# Antibody Fv designs against a GNAT family acetyltransferase

The target is a GNAT family acetyltransferase from Coprococcus: MITSDDILSLNFYNYGNPFTGSYQGMRYRIIKQKEAKDEEGNILKEEGLLAVIWPEPFAYEKTQDALKTTQLFPFSEEGKAQVIEWLNASWEKGIYKNETI

The starting Fv, numbered sequentially along each chain: VH: EVQLVQSGAEVKKPGASVKVSCKASGYLNIKDARHWVRQAPGQGLEWIGGIRPFSGRIKYRQKFQGRVTMTADTSTSTVYMELSSLRSEDTAVYYCAREAAKYGRDPSAYGLDVWGQGTLVTVSS VL: DVQVTQSPSSLSASVGDRVTITCRSSQSLLLRTGDNRLSWYLHKPGKAPQLLIYEASNRLSGVPDRFSGSGSGTDFTLTISSLQPEDFATYYCMQHYLVPYTFGQGTKVEIK

Modelled complex:
Amino acid sequence: MITSDDILSLNFYNYGNPFTGSYQGMRYRIIKQKEAKDEEGNILKEEGLLAVIWPEPFAYEKTQDALKTTQLFPFSEEGKAQVIEWLNASWEKGIYKNETI
Amino acid sequence: EVQLVQSGAEVKKPGASVKVSCKASGYLNIKDARHWVRQAPGQGLEWIGGIRPFSGRIKYRQKFQGRVTMTADTSTSTVYMELSSLRSEDTAVYYCAREAAKYGRDPSAYGLDVWGQGTLVTVSS
Amino acid sequence: DVQVTQSPSSLSASVGDRVTITCRSSQSLLLRTGDNRLSWYLHKPGKAPQLLIYEASNRLSGVPDRFSGSGSGTDFTLTISSLQPEDFATYYCMQHYLVPYTFGQGTKVEIK
């Protein structure tokens, strides 16, 4: 099971660095998504913790986009807890376990 | 809407092989699996195995391991099941079925929601 | 391997009767998310099987309200609240918690 000890602090993500981990056939990547606006002030991207999951064996950059599942969460301790819950639920239901197809 | 259309009935002798096709028409999610299930006369349903074409993942029931091969042609949305070293006990209707993947939710939630029409394979001397 | 056992193997009932079919698994089918990997199928002679109930209790779109599923973990029930002439068929449960997927032996429902 993925726990808070497996996911870095919000301070790590504030520097813009991605964190990549794995759990029993599932790879995951977490990065801070910064808010982005166009020249007119319309929001193009919301701020948050951007989480991505995909099956082994390839790195994020080498994995087909169709194999990736992405979800945005609040950039907060609550959002971090939601990432953890989402990672564990996705692994439980997903096609990542050896005993499933 | 997805339909699964299987190849026609086959009559085979013991020791031969059979290859059954299953073509999907309509929209097919790239994460969907296809499974093969058979029913011998007077018997219940028996799962043979399944394939997820885009991930390359394949699983067979152990009793068929070494005799069954499942393949996919993604360009035609078709999967195949080949069963070799046929015996009279392999006489059955062979069904293909889809296990639907839900994007971002659950690849197995629905079980086997769409079924092909079945293919009768008869193995007799 | 996970074994699933249905009861009864067959039954005979009149139109309007309430019918109950049980499915018992050799191990829990309950995911930590609270979902059960158990589905129910209807199979008529000369036709492909068709899905009725997924995740133990959810009716597939288009399935009549008279069909309901219940249970969790190891014990599951399919109920037909008021049997109709078109409901004569063989019913199967299937576990898809882990491979190999396994079916119950089936329950044949005959209309008097």
């Amino acid at each position: 099971m993925i726990t808070s000890d497996d996911i870095l602090s919000l301070n790590f993500y504030n520097y813009g660095n991605p964190f990549t981990g794995s759990y029993q056939g599932m790879r995951y990547r977490i990065i801070k998504q910064k808010e982005a606006k166009d020249e007119e002030g319309n929001i193009l991207k919301e701020e948050g913790l951007l989480a991505v999951i995909w099956p082994e064996p390839f790195a994020y950059e080498k994995t087909q986009d169709a194999l990736k599942t992405t979800q945005l969460f609040p950039f907060s301790e609550e959002g971090k807890a939601q990432v953890i819950e989402w990672l564990n639920a996705s692994w439980e239901k997903g096609i990542y376990k050896n005993e499933t197809i | 809407e997805v339909q699964l259309v299987q190849s026609g009935a086959e009559v085979k002798k013991p020791g031969a092989s059979v290859k059954v096709s299953c073509k999907a028409s309509g929209y097919l999610n790239i994460k969907d699996a296809r499974h093969w299930v058979r029913q011998a006369p007077g018997q219940g349903l028996e799962w043979i195995g399944g394939i997820r074409p885009f991930s390359g993942r394949i699983k067979y029931r152990q009793k068929f391991q070494g005799r069954v091969t499942m393949t996919a042609d993604t360009s035609t949305s078709t999967v195949y099941m080949e069963l070799s070293s046929l015996r009279s006990e392999d006489t059955a209707v062979y069904y293909c079925a889809r296990e639907a993947a839900k994007y971002g939710r659950d690849p197995s939630a629905y079980g086997l929601d769409v079924w092909g029409q079945g293919t009768l394979v008869t193995v007799s001397s | 391997d996970v074994q699933v056992t249905q009861s009864p193997s067959s039954l005979s009932a009149s139109v309007g009767d309430r019918v109950t079919i049980t499915c018992r698994s050799s191990q829990s089918l309950l995911l930590r998310t609270g979902d059960n990997r158990l589905s129910w199928y209807l199979h008529k002679p000369g036709k492909a099987p068709q899905l009725l109930i997924y995740e133990a209790s959810n009716r597939l779109s288009g399935v009549p309200d008279r069909f309901s599923g219940s249970g969790s973990g190891t014990d599951f029930t399919l109920t037909i609240s008021s049997l109709q002439p078109e409901d004569f068929a063989t019913y199967y449960c299937m576990q898809h918690y882990l491979v190999p997927y396994t079916f119950g032996q089936g329950t044949k429902v005959e209309i008097k």

All structures and changes in binding here are computed predictions, not measurements.

## The VL loops and VH CDR-H2

Design 1. What does L to G at VL position 31 do?

Prediction: The edit is predicted to be damaging. In CDR-L1, L31 rests against target E92, whereas the glycine variant cannot be placed reliably on the target. Removing the side chain probably costs that packing and loosens the loop.

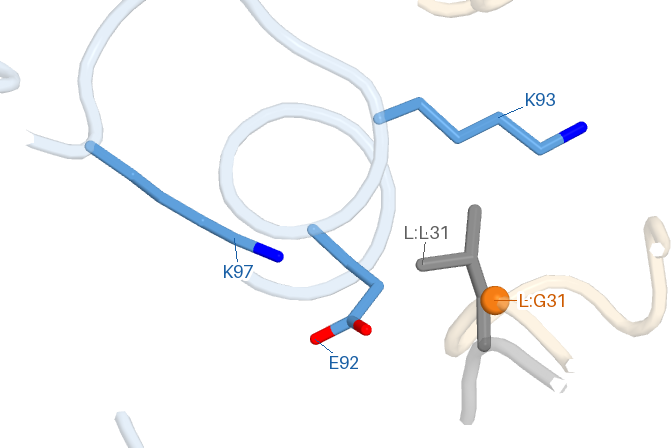
L to G at VL position 31, overlaid on the earlier pose, with the old side chain gray, the new residue orange and target E92, K93 and K97 blue. Here and below, any dashes link polar atoms that lie close in one sampled model; only those that persist from model to model count as bonds in the text.

Design 2. What follows from R to H at VL position 32 with Y to L at VL position 101?

Prediction: Predicted affinity is lower. VL R32 packs against target E92, and VL Y101 grazes target I101. The shorter replacements may fail to reach them, but the binding geometry is uncertain and neither edit is tested alone.

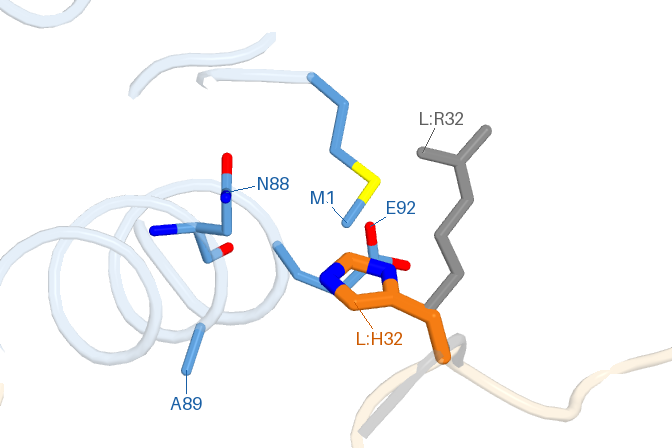
R to H at VL position 32, overlaid near target A89 and E92.

Design 3. How does V to H at VL position 99 fare?

Prediction: It is predicted to be damaging. This CDR-L3 valine packs against target E99 and T100 and shares a backbone hydrogen bond with E99. No dependable pose emerges with histidine, whose larger, polar ring may disturb that pairing.

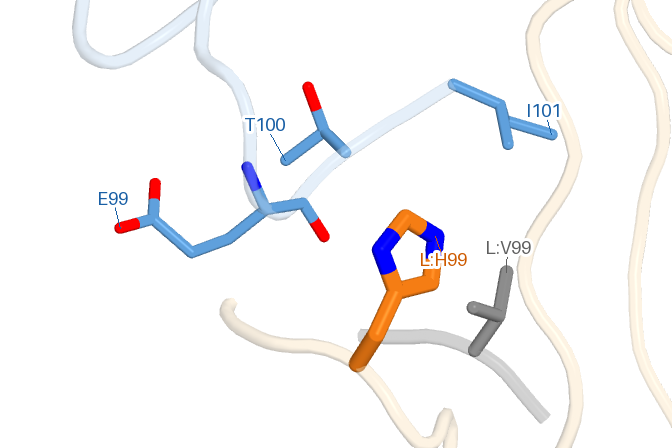
V to H at VL position 99, beside target E99, T100 and I101.

Design 4. What about G to I at VH position 50 with R to W at VL position 37?

Prediction: The pair lowers predicted affinity. VH G50 brushes target I101, and VL R37 hydrogen-bonds to the backbone of target K93. Crowding or loss of that bond could be responsible, but the new contacts are unresolved.

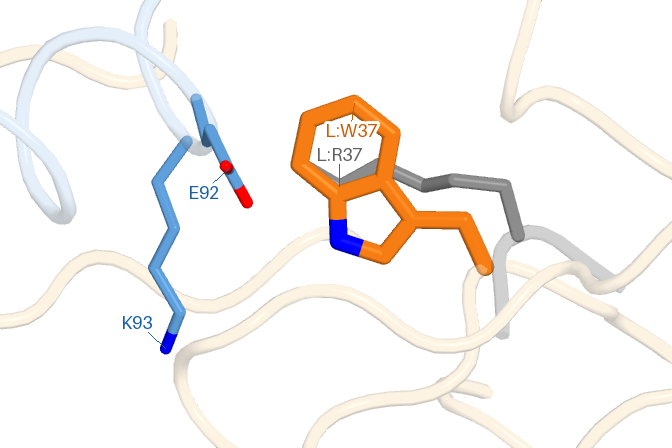
R to W at VL position 37, beside target E92 and K93.

Design 5. What does G to W at VH position 50 do alone?

Prediction: Predicted affinity is lower, and the model finds no convincing complex. Glycine may leave room for target I101 that a bulky indole would fill.

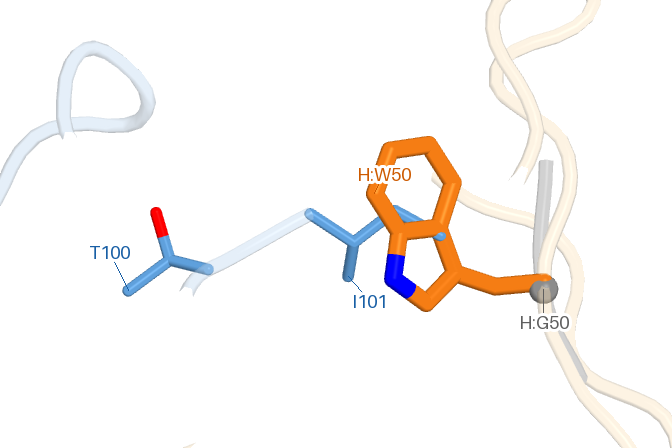
G to W at VH position 50, overlaid near target T100 and I101.

Design 6. How do R to Y at VH position 52 and R to F at VH position 57 fare?

Prediction: Together they are predicted to be damaging. Both arginines pack against target I101 and hydrogen-bond to the target backbone, R52 at I101 and R57 at K97 and T100. The variant's placement is uncertain, plausibly because aromatic rings cannot reproduce those bonds.

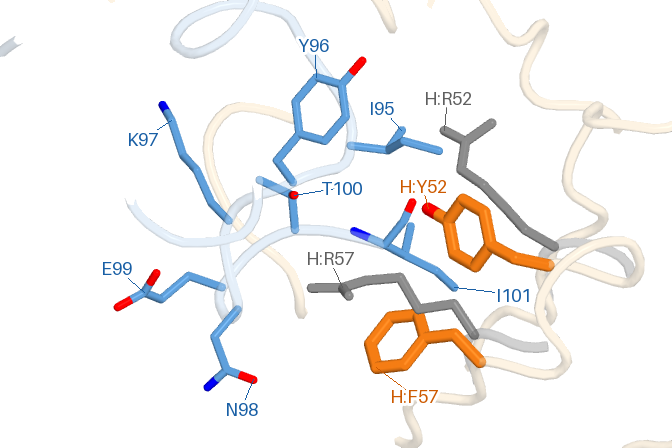
R to Y at VH position 52 and R to F at VH position 57, overlaid near target I95 through I101.

## CDR-H3 and the loops around the target's tail

Design 7. Still working from the starting Fv, what does A to I at VH position 109 do?

Prediction: The edit is predicted to be advantageous and is carried forward. Alanine makes no lasting contact, while isoleucine lightly touches target K93, G94 and I95. Elsewhere, VH R105 gains a hydrogen bond to target Q82, VL R32 a salt bridge to target E92, and VL R37 packing against target K93. VH P107 loses its packing against K93, while VL L98 loses packing and VL V99 its backbone bond with target E99. The benefit may come from this resettling more than from isoleucine's own faint contacts.

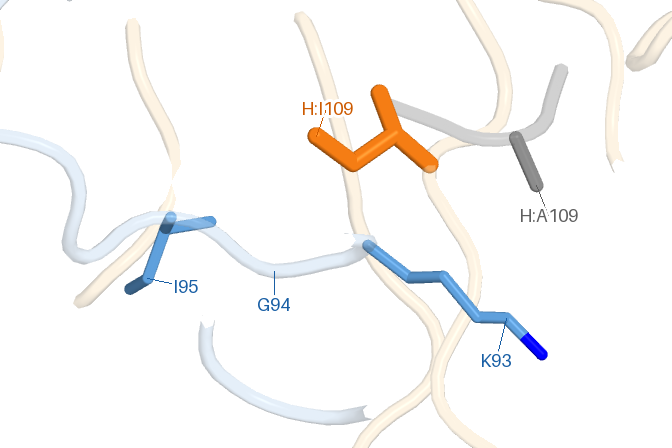
A to I at VH position 109, beside target K93, G94 and I95.

Design 8. What follows from R to Y at VH position 57?

Prediction: Predicted affinity is much lower than for the best design so far. There, VH R57 bonds to the backbone of target I95 and K97 and packs against I101. Tyrosine yields no trustworthy pose, and its single hydroxyl probably cannot replace arginine's several hydrogen-bond donors.

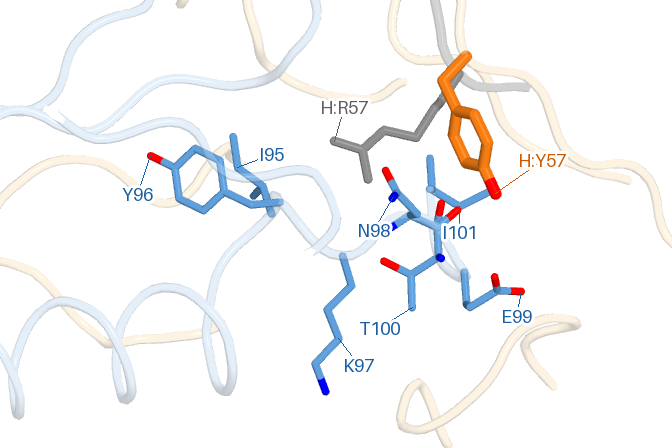
R to Y at VH position 57, overlaid near target I95 through I101.

Design 9. How does D to S at VL position 35 fare?

Prediction: It is predicted to be severely damaging. VL D35 packs against target K93 and forms a salt bridge with it. Serine leaves the pose unresolved, and losing the negative charge is a likely cause.

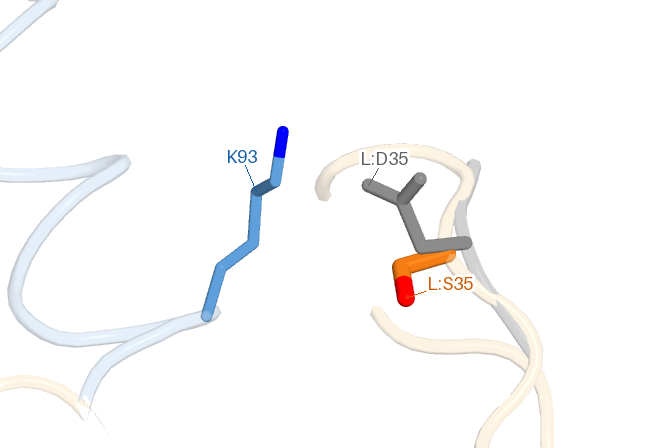
D to S at VL position 35, overlaid near target K93.

Design 10. What about G to L at VH position 50?

Prediction: Predicted affinity is far lower. The light touch on target I101 gives way to an uncertain arrangement, suggesting that leucine also takes up too much space.

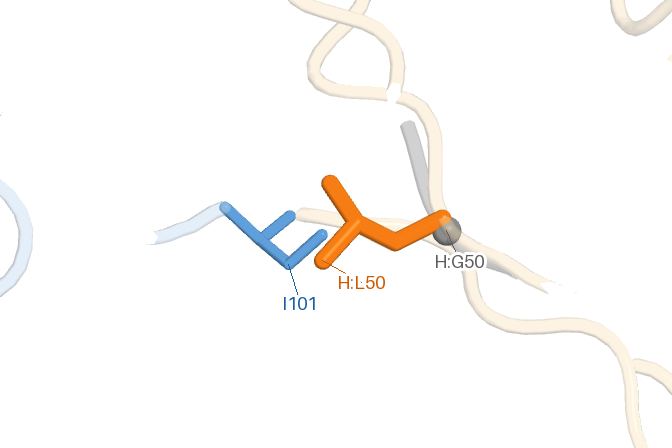
G to L at VH position 50, overlaid near target I101.

Design 11. What does L to Y at VL position 31 do?

Prediction: Tyrosine is predicted to be very damaging. VL L31 now packs against target E92 and K93, and the variant cannot be confidently positioned. Since glycine also loses, the site seems to prefer a medium-sized aliphatic side chain.

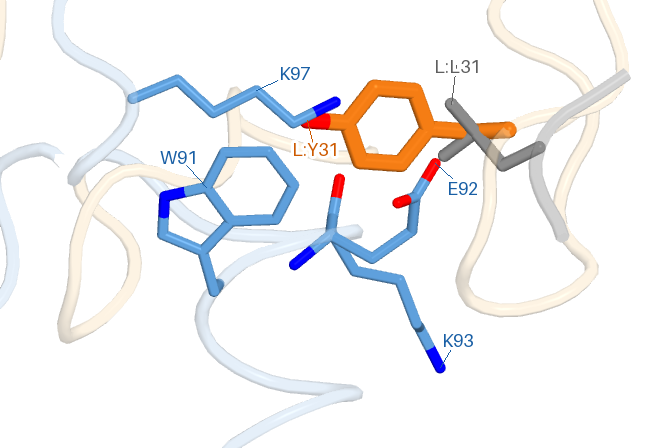
L to Y at VL position 31, overlaid near target W91, E92, K93 and K97.

## Along CDR-H2

Design 12. What follows from S to L at VH position 55?

Prediction: Predicted affinity is much higher, making this the best design so far. Serine has no stable partner, whereas leucine packs against target P55 and I95, probably burying a hydrophobic patch. Hydrogen bonds to the target backbone also appear, from VH R57 to I101, VH K59 to N98 and VL V99 to E99.

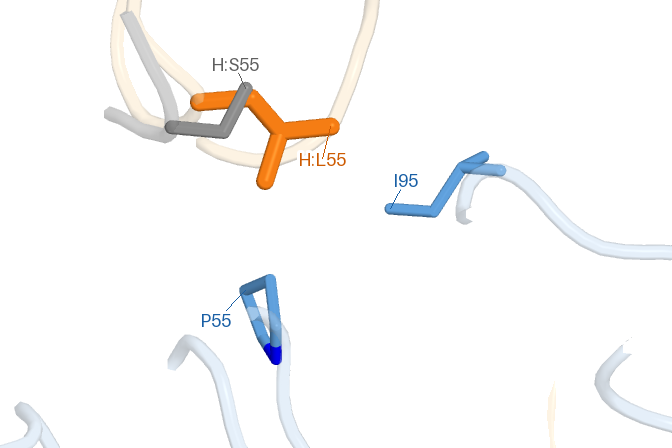
S to L at VH position 55, beside target P55 and I95.

Design 13. How does K to F at VH position 59 fare?

Prediction: The edit is predicted to be strongly damaging. VH K59 bonds to the backbone of target N98 and lies against I101. Phenylalanine's side chain cannot donate that hydrogen bond, which may explain why no reliable complex emerges.

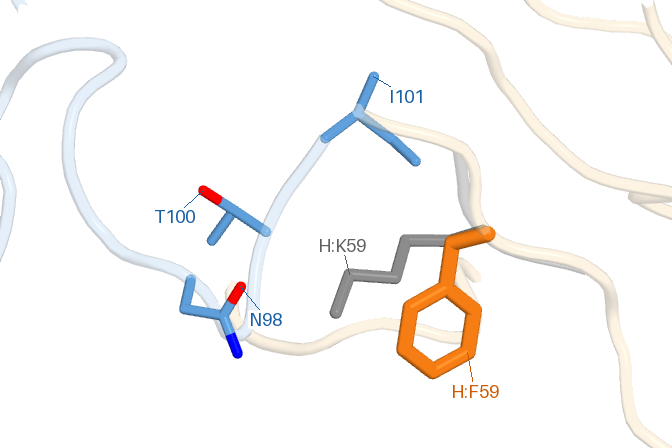
K to F at VH position 59, overlaid near target N98, T100 and I101.

Design 14. What about G to V at VH position 50?

Prediction: Predicted affinity is far lower, with the pose in doubt. Valine is the smallest of the four replacements tried, so even modest bulk appears too much beside target I101.

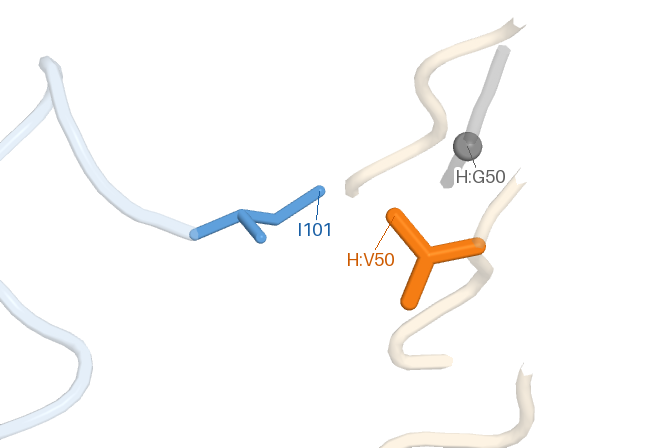
G to V at VH position 50, beside target I101.

## Around target W86 and K93

Design 15. What does G to M at VH position 104 do?

Prediction: It is predicted to be damaging. The glycine backbone hydrogen-bonds to target W86, while methionine holds no persistent contact. VH K59 gains a bond to target N98, but VH I30 and R105 lose packing against target L67 and F73, respectively. Glycine may permit a CDR-H3 shape that methionine disfavors.

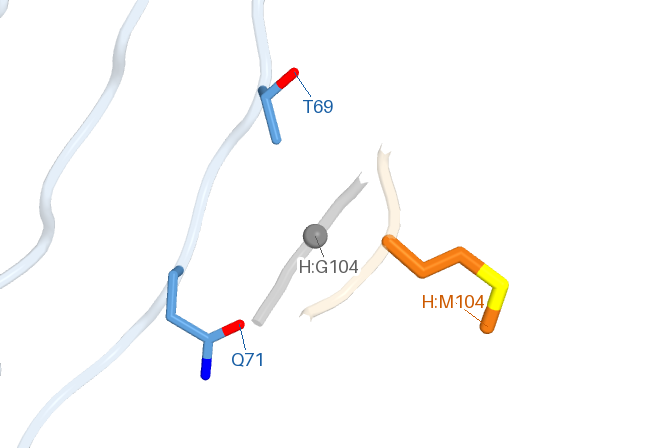
G to M at VH position 104, with target T69 and Q71.

Design 16. What follows from P to T at VH position 107 with L to K at VL position 98?

Prediction: The pair is predicted to be advantageous, and both edits are kept. VH T107 retains proline's backbone hydrogen bond to target K93 and packs against K93 instead of S90. VL K98 packs against target E99 as leucine does, and VH K59 gains a bond to target N98. A more adaptable loop or a positive charge near E99 could help, but neither edit can be credited separately.

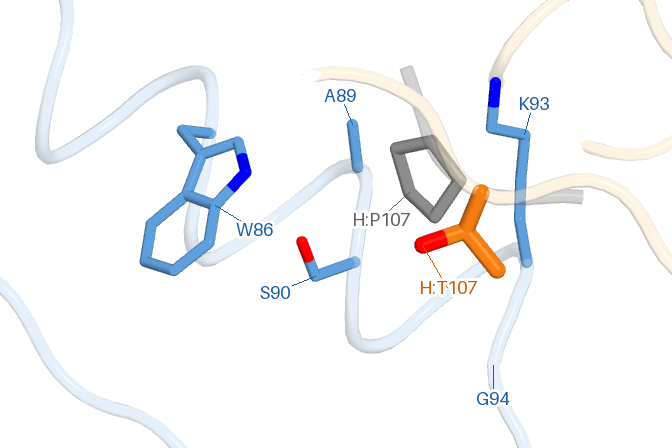
P to T at VH position 107, beside target W86, S90 and K93.

Design 17. How do I to V at VH position 51 and D to N at VL position 35 fare?

Prediction: Predicted affinity is lower. Either residue at VH position 51 only skims target I101, while VL N35 trades aspartate's salt bridge and packing with target K93 for a faint touch. VH F54 gains packing against target Q64 and L67, and VH K59 against N98, but VH I30 loses its contact with L67. The missing charge is the likelier cause, consistent with design 9, though the edits are not separated.

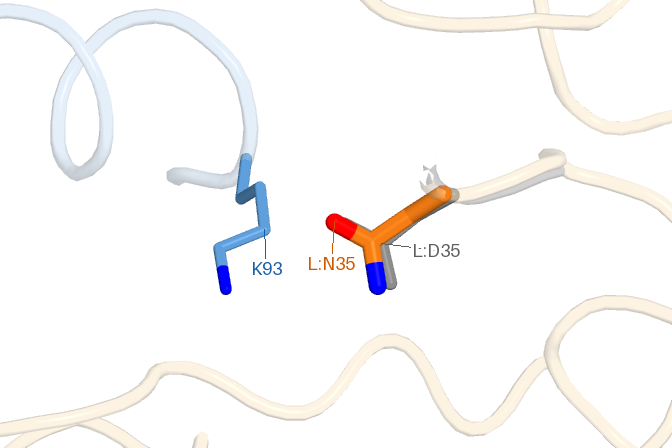
D to N at VL position 35, beside target K93.

## The whole interface

Design 16 is the best overall, with much higher predicted affinity than the start. It carries VH L55, T107 and I109 and VL K98: VH: EVQLVQSGAEVKKPGASVKVSCKASGYLNIKDARHWVRQAPGQGLEWIGGIRPFLGRIKYRQKFQGRVTMTADTSTSTVYMELSSLRSEDTAVYYCAREAAKYGRDTSIYGLDVWGQGTLVTVSS VL: DVQVTQSPSSLSASVGDRVTITCRSSQSLLLRTGDNRLSWYLHKPGKAPQLLIYEASNRLSGVPDRFSGSGSGTDFTLTISSLQPEDFATYYCMQHYKVPYTFGQGTKVEIK

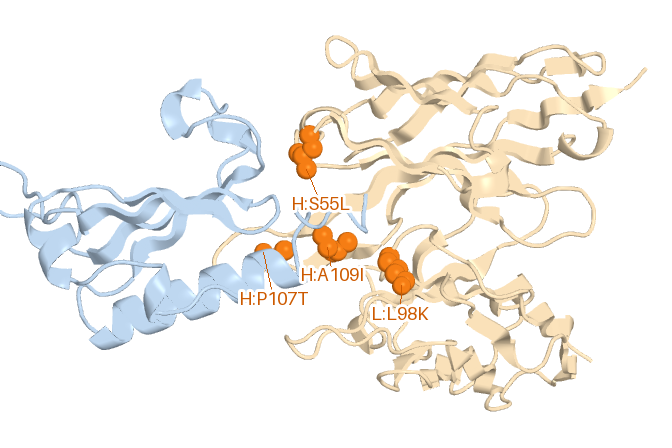
The final complex, with the target pale blue, the binder pale orange and side chains that differ from the start as orange spheres.

The predictions favor a binder that holds the target's tail, I95 to I101, through long hydrogen-bond donors at VH R52, R57 and K59, with compact VL V99 pairing along the backbone. Around target E92 and K93, they favor aliphatic VL L31 and a negative charge at VL position 35. Hydrophobic side chains suit VH position 109 and especially VH position 55, facing target P55 and I95. VH T107 and VL K98 are supported only as a pair.

They also favor keeping glycine at VH positions 50 and 104, and avoiding aromatic rings at VH positions 57 and 59, glycine or tyrosine at VL position 31, and a neutral replacement for VL D35.